Mutating a helical minibinder against ribonuclease VapC

The target was ribonuclease VapC from Actinomycetes.

Target sequence: MDPGGRGDLPAGTHRAVPWRPPFRASRGHARHHGRSPVVGRQRALADTSVFIGMEAGRFDRTRFRDFEWGVCVVTLGELRTGVLMAIAPEIAQRRLATYQLAQRFEPIPVDEAVGDAWALLVSQLLQSRRKAPVNDCWIAATAIAHDIPLVTQDGDYDAMPGLEVVRL

Starting binder sequence: MKYSEKLDKLLKEMEDFIKDIESGKLPDITVKELFEKIQSFADEFERLMKEGKDELTEDEKREKTADYNANLLELIELLQKLASR

This is the structural model for those sequences.
């Protein structure tokens, strides 16, 4: 299995199975209170709302330390789109700063495993006559393919099959 | 000094900076100054990870990256709060 995420792939020394997330990440996630002291942190995917919508909700900052944070390439694209769409200069400047800092995360790519997860997710939604924004489906598929929870403030993910959601 | 220790020192500096902002010790910091400081932390982290790649264990790389990413998220939140005032 190739996890594709930056969290498992340190620079320069690997030749073998890259990111090894699902079996260990799944086990570590069983507890929603406190940190795993033995096997390290649960990996989690931060969606776009984590980067741009955090002000409205007060959240416990110690929870950031409970996770190995990943961000998928679709989230980076959404942040950049927000920069390109800003009309007011002050808003553009803020969005650019946020995007440039989010780029410091090594993004999880959309690879074949993510594409397979996306196809299954979208087919299940269509069979139940449900629609979700296409980018939300790609973000959810990234979390599903890597067997990690999605951390979000957005309610659009709550009904997606196969997706574990942690609401902030 | 080992690279793991250099990384711990950087992470501590990031954490102390977060506390200084939240405690009001930097009342005149601008969005530009905060952004540039965060970029400086990120540049240093990336440099130390690259220089230490053969010395650091895989577990150390994962743990230091997780600590760094948590600090980075906190700093992004603080930047957004400052920019929204």

Every structure and binding effect described here was predicted by computation, and none was measured.

Introducing Q80V into the binder sharply lowered its predicted affinity for the target. Gln80, on the binder's third helix, had hydrogen bonded to the target's Thr98 and to the backbone of its Phe51. With valine there, the binder could not be placed reliably. Valine is short and its side chain cannot hydrogen bond, so the likely cause was the loss of a polar anchor. The starting design remained the baseline.

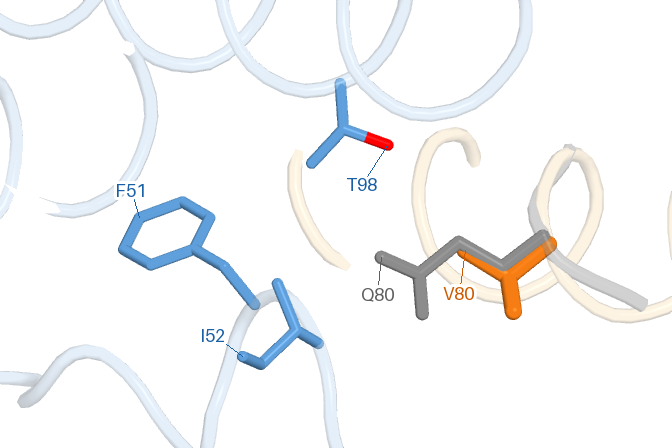
Q80V laid onto the earlier pose, with the old side chain in gray, the new one in orange and target residues Phe51, Ile52 and Thr98 in blue. Each close-up shows one of several predicted models, with close polar atoms joined by dashes; a bond that most other predictions lack is treated as absent in the text.

Predicted binding after K50E, E77Y and K81Q was stronger. On the third helix, Glu77 had rested against only the target's Phe59, whereas tyrosine also reached Met54, Arg61 and Phe64. Binder position 50, on the second helix, made no lasting contact either way, and Gln81 just grazed the target's Met54. The pose shifted, costing the binder's Ala66, Ala70 and Glu74 some packing. An aromatic ring suits this largely nonpolar patch, though its contribution could not be separated from the others. All three mutations entered the baseline.

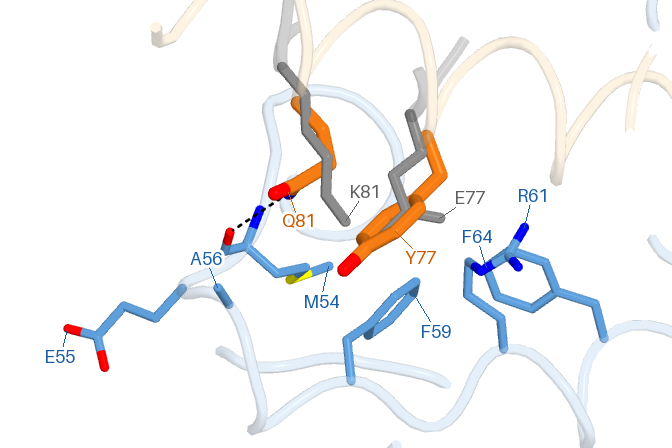
E77Y and K81Q with target residues including Met54, Phe59, Arg61 and Phe64.

The computed effect of L73A on binding was strongly negative. Leu73, midway along the third helix, had sat in a hydrophobic pocket formed by the target's Val50, Phe51, Phe64, Trp69 and Phe105. The variant gave no trustworthy pose and was dropped. Alanine's methyl group presumably left too much of that pocket empty.

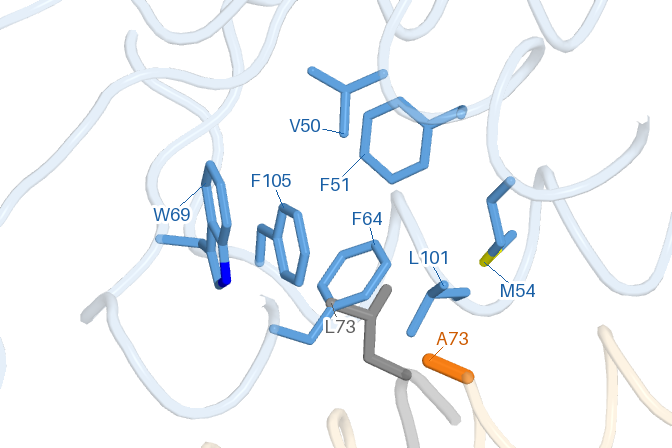
L73A among target residues including Val50, Phe51, Phe64, Trp69 and Phe105.

Introducing A70Q lowered the modelled affinity. Ala70, a helical turn from Leu73, had lain against the target's Arg65. Glutamine leaned on the target's Arg41 instead, and the binder's neighbouring Asn71 lost its hydrogen bond to Arg65. A small side chain may let this part of the helix sit more snugly, and the baseline kept its alanine.

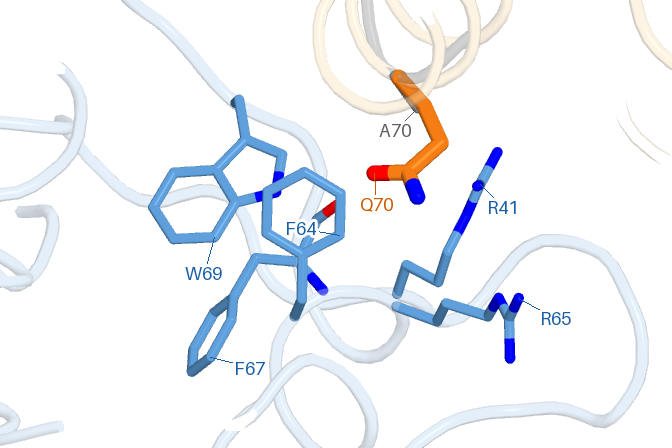
A70Q, with the old binder laid onto the new pose, near target residues including Arg41, Phe64 and Arg65.

Binding after F35D, D59W and I76V was predicted to be much weaker. Phe35, on the second helix, had covered the target's Ala97, Gln100 and Leu101. On the third helix, Ile76 had met the target's Phe51 and Leu101, while Asp59 had no regular partner. No dependable pose emerged, and the variant was discarded. Replacing a ring with a charge and trimming the isoleucine could both have spoiled the packing around Leu101, but no single mutation could be blamed.

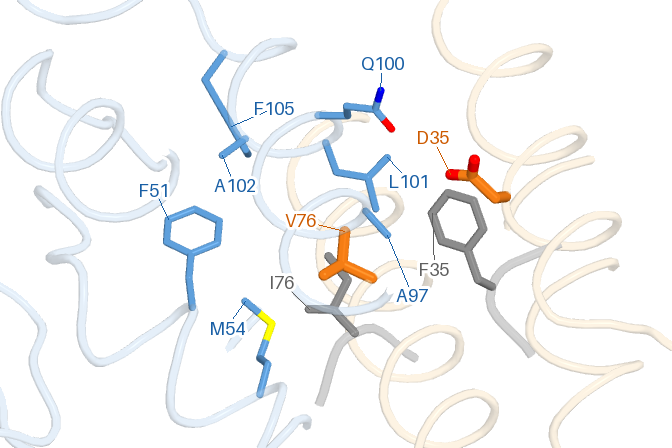
I76V and F35D with target residues including Phe51, Ala97, Gln100 and Leu101.

The predicted effect of D67N, L72I and I76V, all on the third helix, was strongly negative. Asp67's salt bridge to the target's Arg41 became a hydrogen bond. Ile72 kept the target's Phe105 but lost Arg104, and Val76 kept Leu101 but lost Phe51. Elsewhere in the binder, Ala66 and Ala70 regained some packing while Glu22 and Tyr77 lost some. Conservative as these mutations look, their small losses may have added up, and none was kept. I76V had now appeared in two much weaker variants, which made it suspect without isolating it.

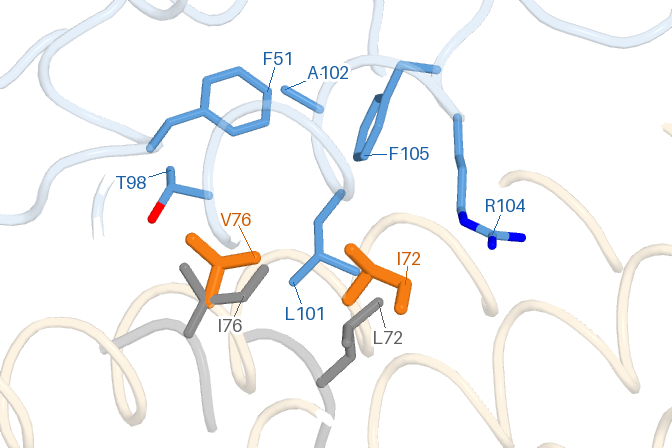
I76V and L72I with target residues including Phe51, Leu101, Arg104 and Phe105.

Putting R62E into the binder reduced its expected affinity. Arg62, early in the third helix, had formed a salt bridge with the target's Glu68, despite lying near the like charge of Arg43. Glutamate only brushed the target's Arg24 and Glu68, and the binder's Tyr77 slipped off the target's Phe59. Losing the salt bridge with nothing to compensate probably explained the decline, so arginine stayed.

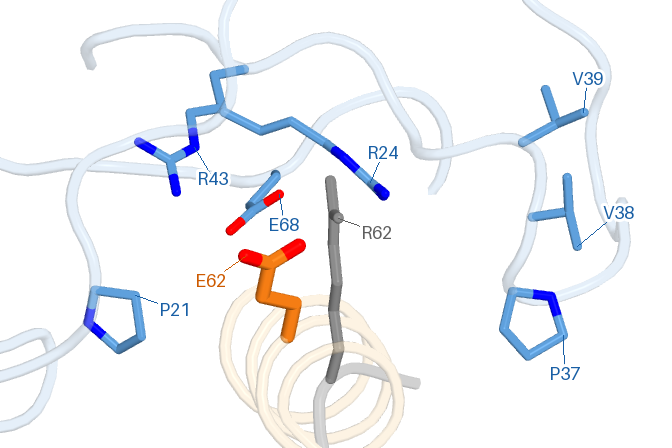
R62E with target residues including Arg24, Arg43 and Glu68.

Modelled binding after L79F was stronger. Leu79, late in the third helix, had scarcely reached the target's Ala97 and Leu101, but phenylalanine settled against both. The larger ring apparently filled a gap on the same nonpolar surface used by the binder's Phe35. Tyr77 again lost the target's Phe59, suggesting that this contact was dispensable. L79F joined the baseline.

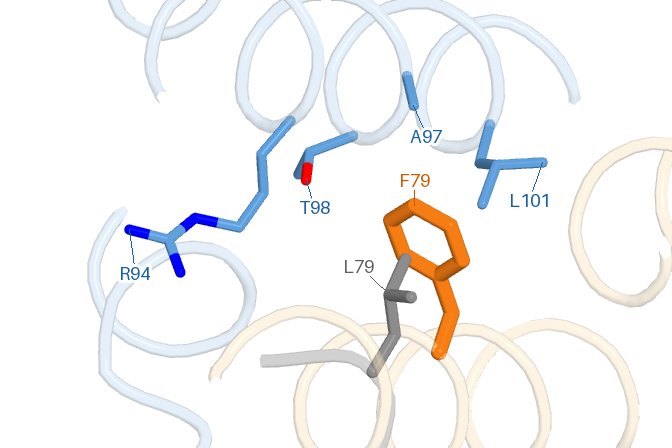
L79F with target residues Arg94, Ala97, Thr98 and Leu101.

The effect of E46Q on predicted binding was roughly neutral. Glu46, on the second helix, had made a salt bridge with the target's Arg104, and glutamine hydrogen bonded to it instead. The binder's Tyr68 also gained a hydrogen bond to that arginine's backbone. The charge seemed unnecessary, perhaps because the binder's Asp43 also paired with Arg104. The baseline was unchanged.

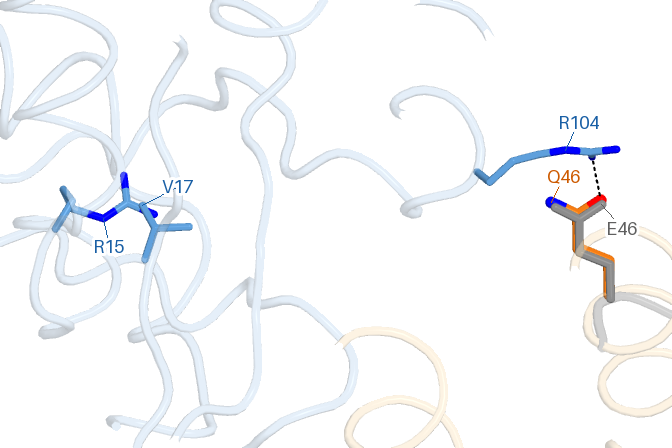
E46Q with target residues Arg15, Val17 and Arg104.

Introducing T65E left the computed affinity about where it was. Thr65, on the third helix, had no stable contact with the target. Glutamate found a salt bridge with the target's Arg20 but also approached its Glu106, so attraction and repulsion may have cancelled. Further along the binder, Gln80 gained a hydrogen bond to the backbone of the target's Phe51, while Ile76 lost touch with Met54. The mutation was not retained.

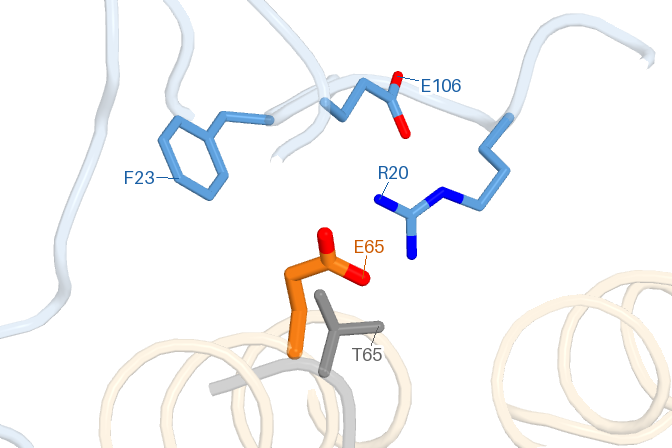
T65E with target residues Arg20, Phe23 and Glu106.

Binding after E22D was predicted to be stronger. This first-helix position formed a salt bridge with the target's Arg61 both before and after, so its own contacts did not explain the gain. Elsewhere, the binder's Gln81 acquired a hydrogen bond to the backbone of the target's Met54, and its Arg62 came near the target's Arg43. The shorter acid may have subtly changed how the binder sat. E22D was carried into the baseline.

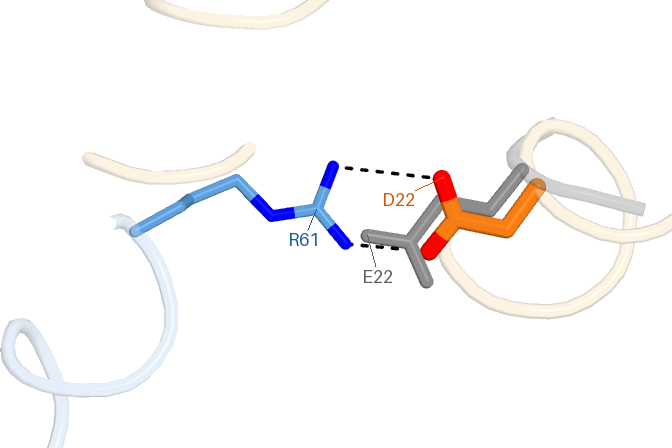
E22D with target residue Arg61.

The modelled effect of D59E, Q81K and A83F, all on the third helix, was negative. Position 59 still had no consistent partner. Lys81 lacked the hydrogen bond that glutamine had made to the backbone of the target's Met54. Phe83 lay against the target's Gln93 and Arg94, where alanine had only skimmed Arg94. Packing against these flexible polar residues may not have repaid the lost bond, although the mutations were not tested separately. The baseline stood.

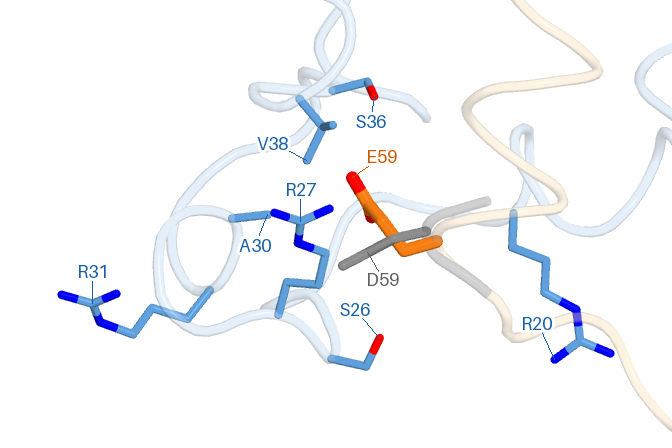
D59E with target residues including Arg20, Arg27, Arg31 and Val38.

Introducing E15Y, A70W and E74D lowered the predicted affinity. All three affected the target's Arg65. The binder's Glu15, on the first helix, had formed a salt bridge with it, whereas tyrosine made no persistent contact. Asp74 kept the salt bridge to the target's Arg61 but lost the one to Arg65, along with packing against Arg61 and Phe64. Trp70 spanned the target's Arg41 and Arg65, and, as with A70Q, the binder's Asn71 lost its hydrogen bond. Stripping Arg65 of polar partners was a plausible shared cause, and the variant was set aside.

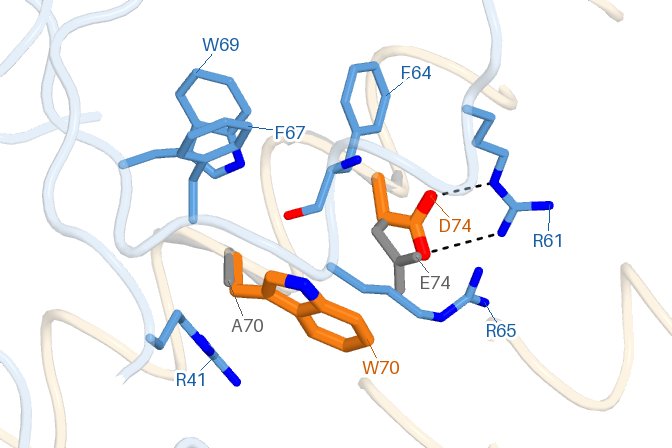
A70W and E74D, with the old binder laid onto the new pose, near target residues including Arg41, Arg61, Phe64 and Arg65.

Computed binding after Q80F was weaker. In the baseline, Gln80 touched the target's Met54 and hydrogen bonded to Thr98 and the backbones of Phe51 and Glu55. Phenylalanine lay against Met54, Glu55 and Thr98 without those bonds. The pose shifted, giving the binder's Ile76 and Tyr77 new contacts while Gln39, Asn71 and Leu73 lost some of theirs. Together with Q80V, this suggested that nonpolar packing could not replace the amide's hydrogen bonds. Glutamine was kept.

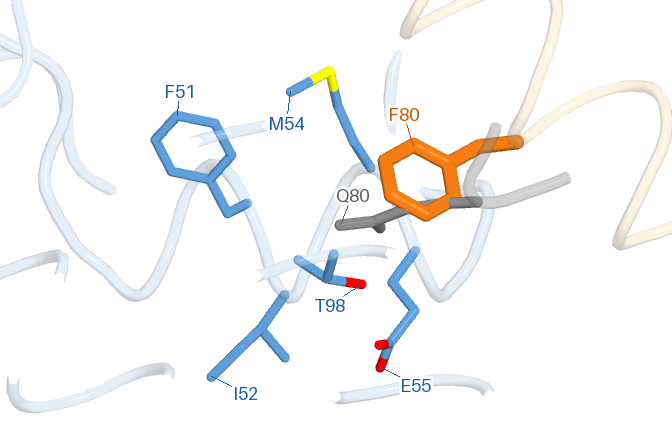
Q80F with target residues Phe51, Ile52, Met54, Glu55 and Thr98.

The expected effect of E63P on binding was about neutral. Glu63 had rested on the target's Val38, and proline gave up that contact, which apparently mattered little. Proline often disrupts helices, but may have been tolerated because it fell early in the third helix. The baseline kept its glutamate.

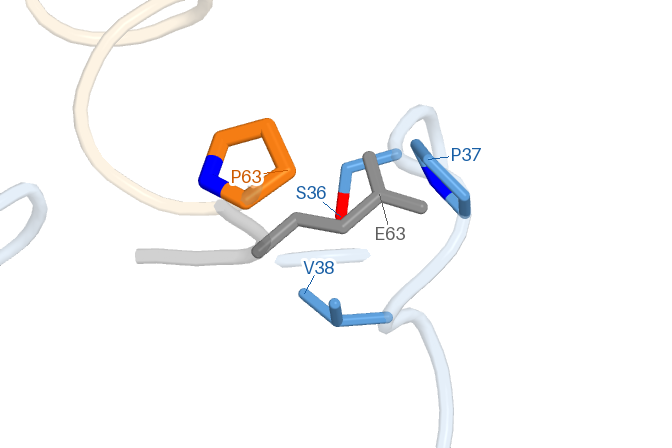
E63P with target residues Ser36, Pro37 and Val38.

Introducing E46W, R62D and L73M kept the predicted affinity about the same. Trp46 exchanged the salt bridge with the target's Arg104 for a hydrogen bond to its backbone and packing against Glu106. Asp62 lost the target's Glu68 and only grazed Pro21 and Arg27. Met73 met the same target residues as leucine (Phe51, Met54, Phe64, Trp69 and Phe105), so another sizeable nonpolar side chain seemed able to fill the pocket. The binder's Gln39, Ala70 and Ile76 gained contacts, while Asn71 and Glu74 lost some. Gains may have offset the missing salt bridges, but the individual effects were unresolved, and the variant was not adopted.

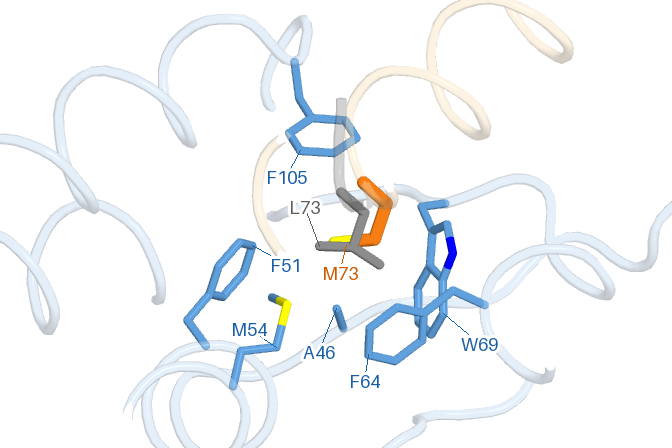
L73M among target residues including Phe51, Met54, Phe64, Trp69 and Phe105.

The best design overall carried E22D, K50E, E77Y, L79F and K81Q. It was predicted to bind far better than the starting design, and its interface was modelled with confidence.

Final binder sequence: MKYSEKLDKLLKEMEDFIKDIDSGKLPDITVKELFEKIQSFADEFERLMEEGKDELTEDEKREKTADYNANLLELIYLFQQLASR

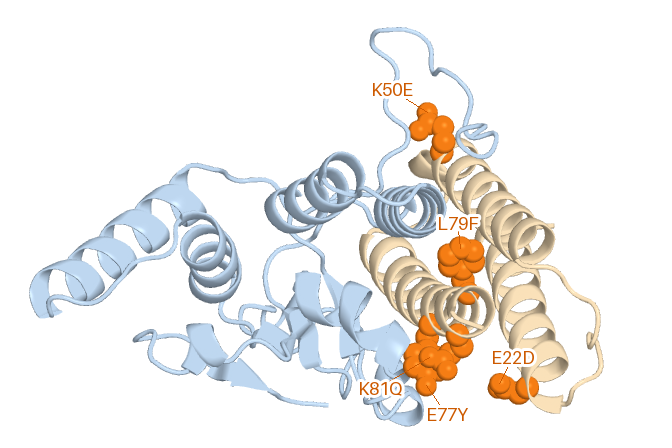
The whole final complex, with the target in pale blue, the binder in pale orange and the side chains that differ from the start as orange spheres.

The predictions favored a binder that filled the target's hydrophobic surface, chiefly from its third helix. Position 73 needed a substantial nonpolar side chain, either leucine or possibly methionine, for the pocket lined by the target's Phe51, Phe64, Trp69 and Phe105. Phenylalanine at 79 improved coverage of the target's Ala97 and Leu101. The binder's Phe35, Leu72, Ile76 and Tyr77 completed this face, although the evidence for each came from combined mutations.

Around that core, the predictions favored glutamine at 80, and perhaps at 81, to hydrogen bond with the target's backbone, and a small residue at 70. Acids faced the target's arginines: Asp22 met Arg61, Glu15 met Arg65, Glu74 met both, and Asp67 met Arg41. Arginine at 62 was preferred to glutamate opposite the target's Glu68, while binder positions 46, 63 and 65 tolerated the changes tried. The changes to avoid, on these predictions, were shrinking or charging the hydrophobic face, making position 80 nonpolar, enlarging position 70 and leaving the target's Arg65 without polar partners.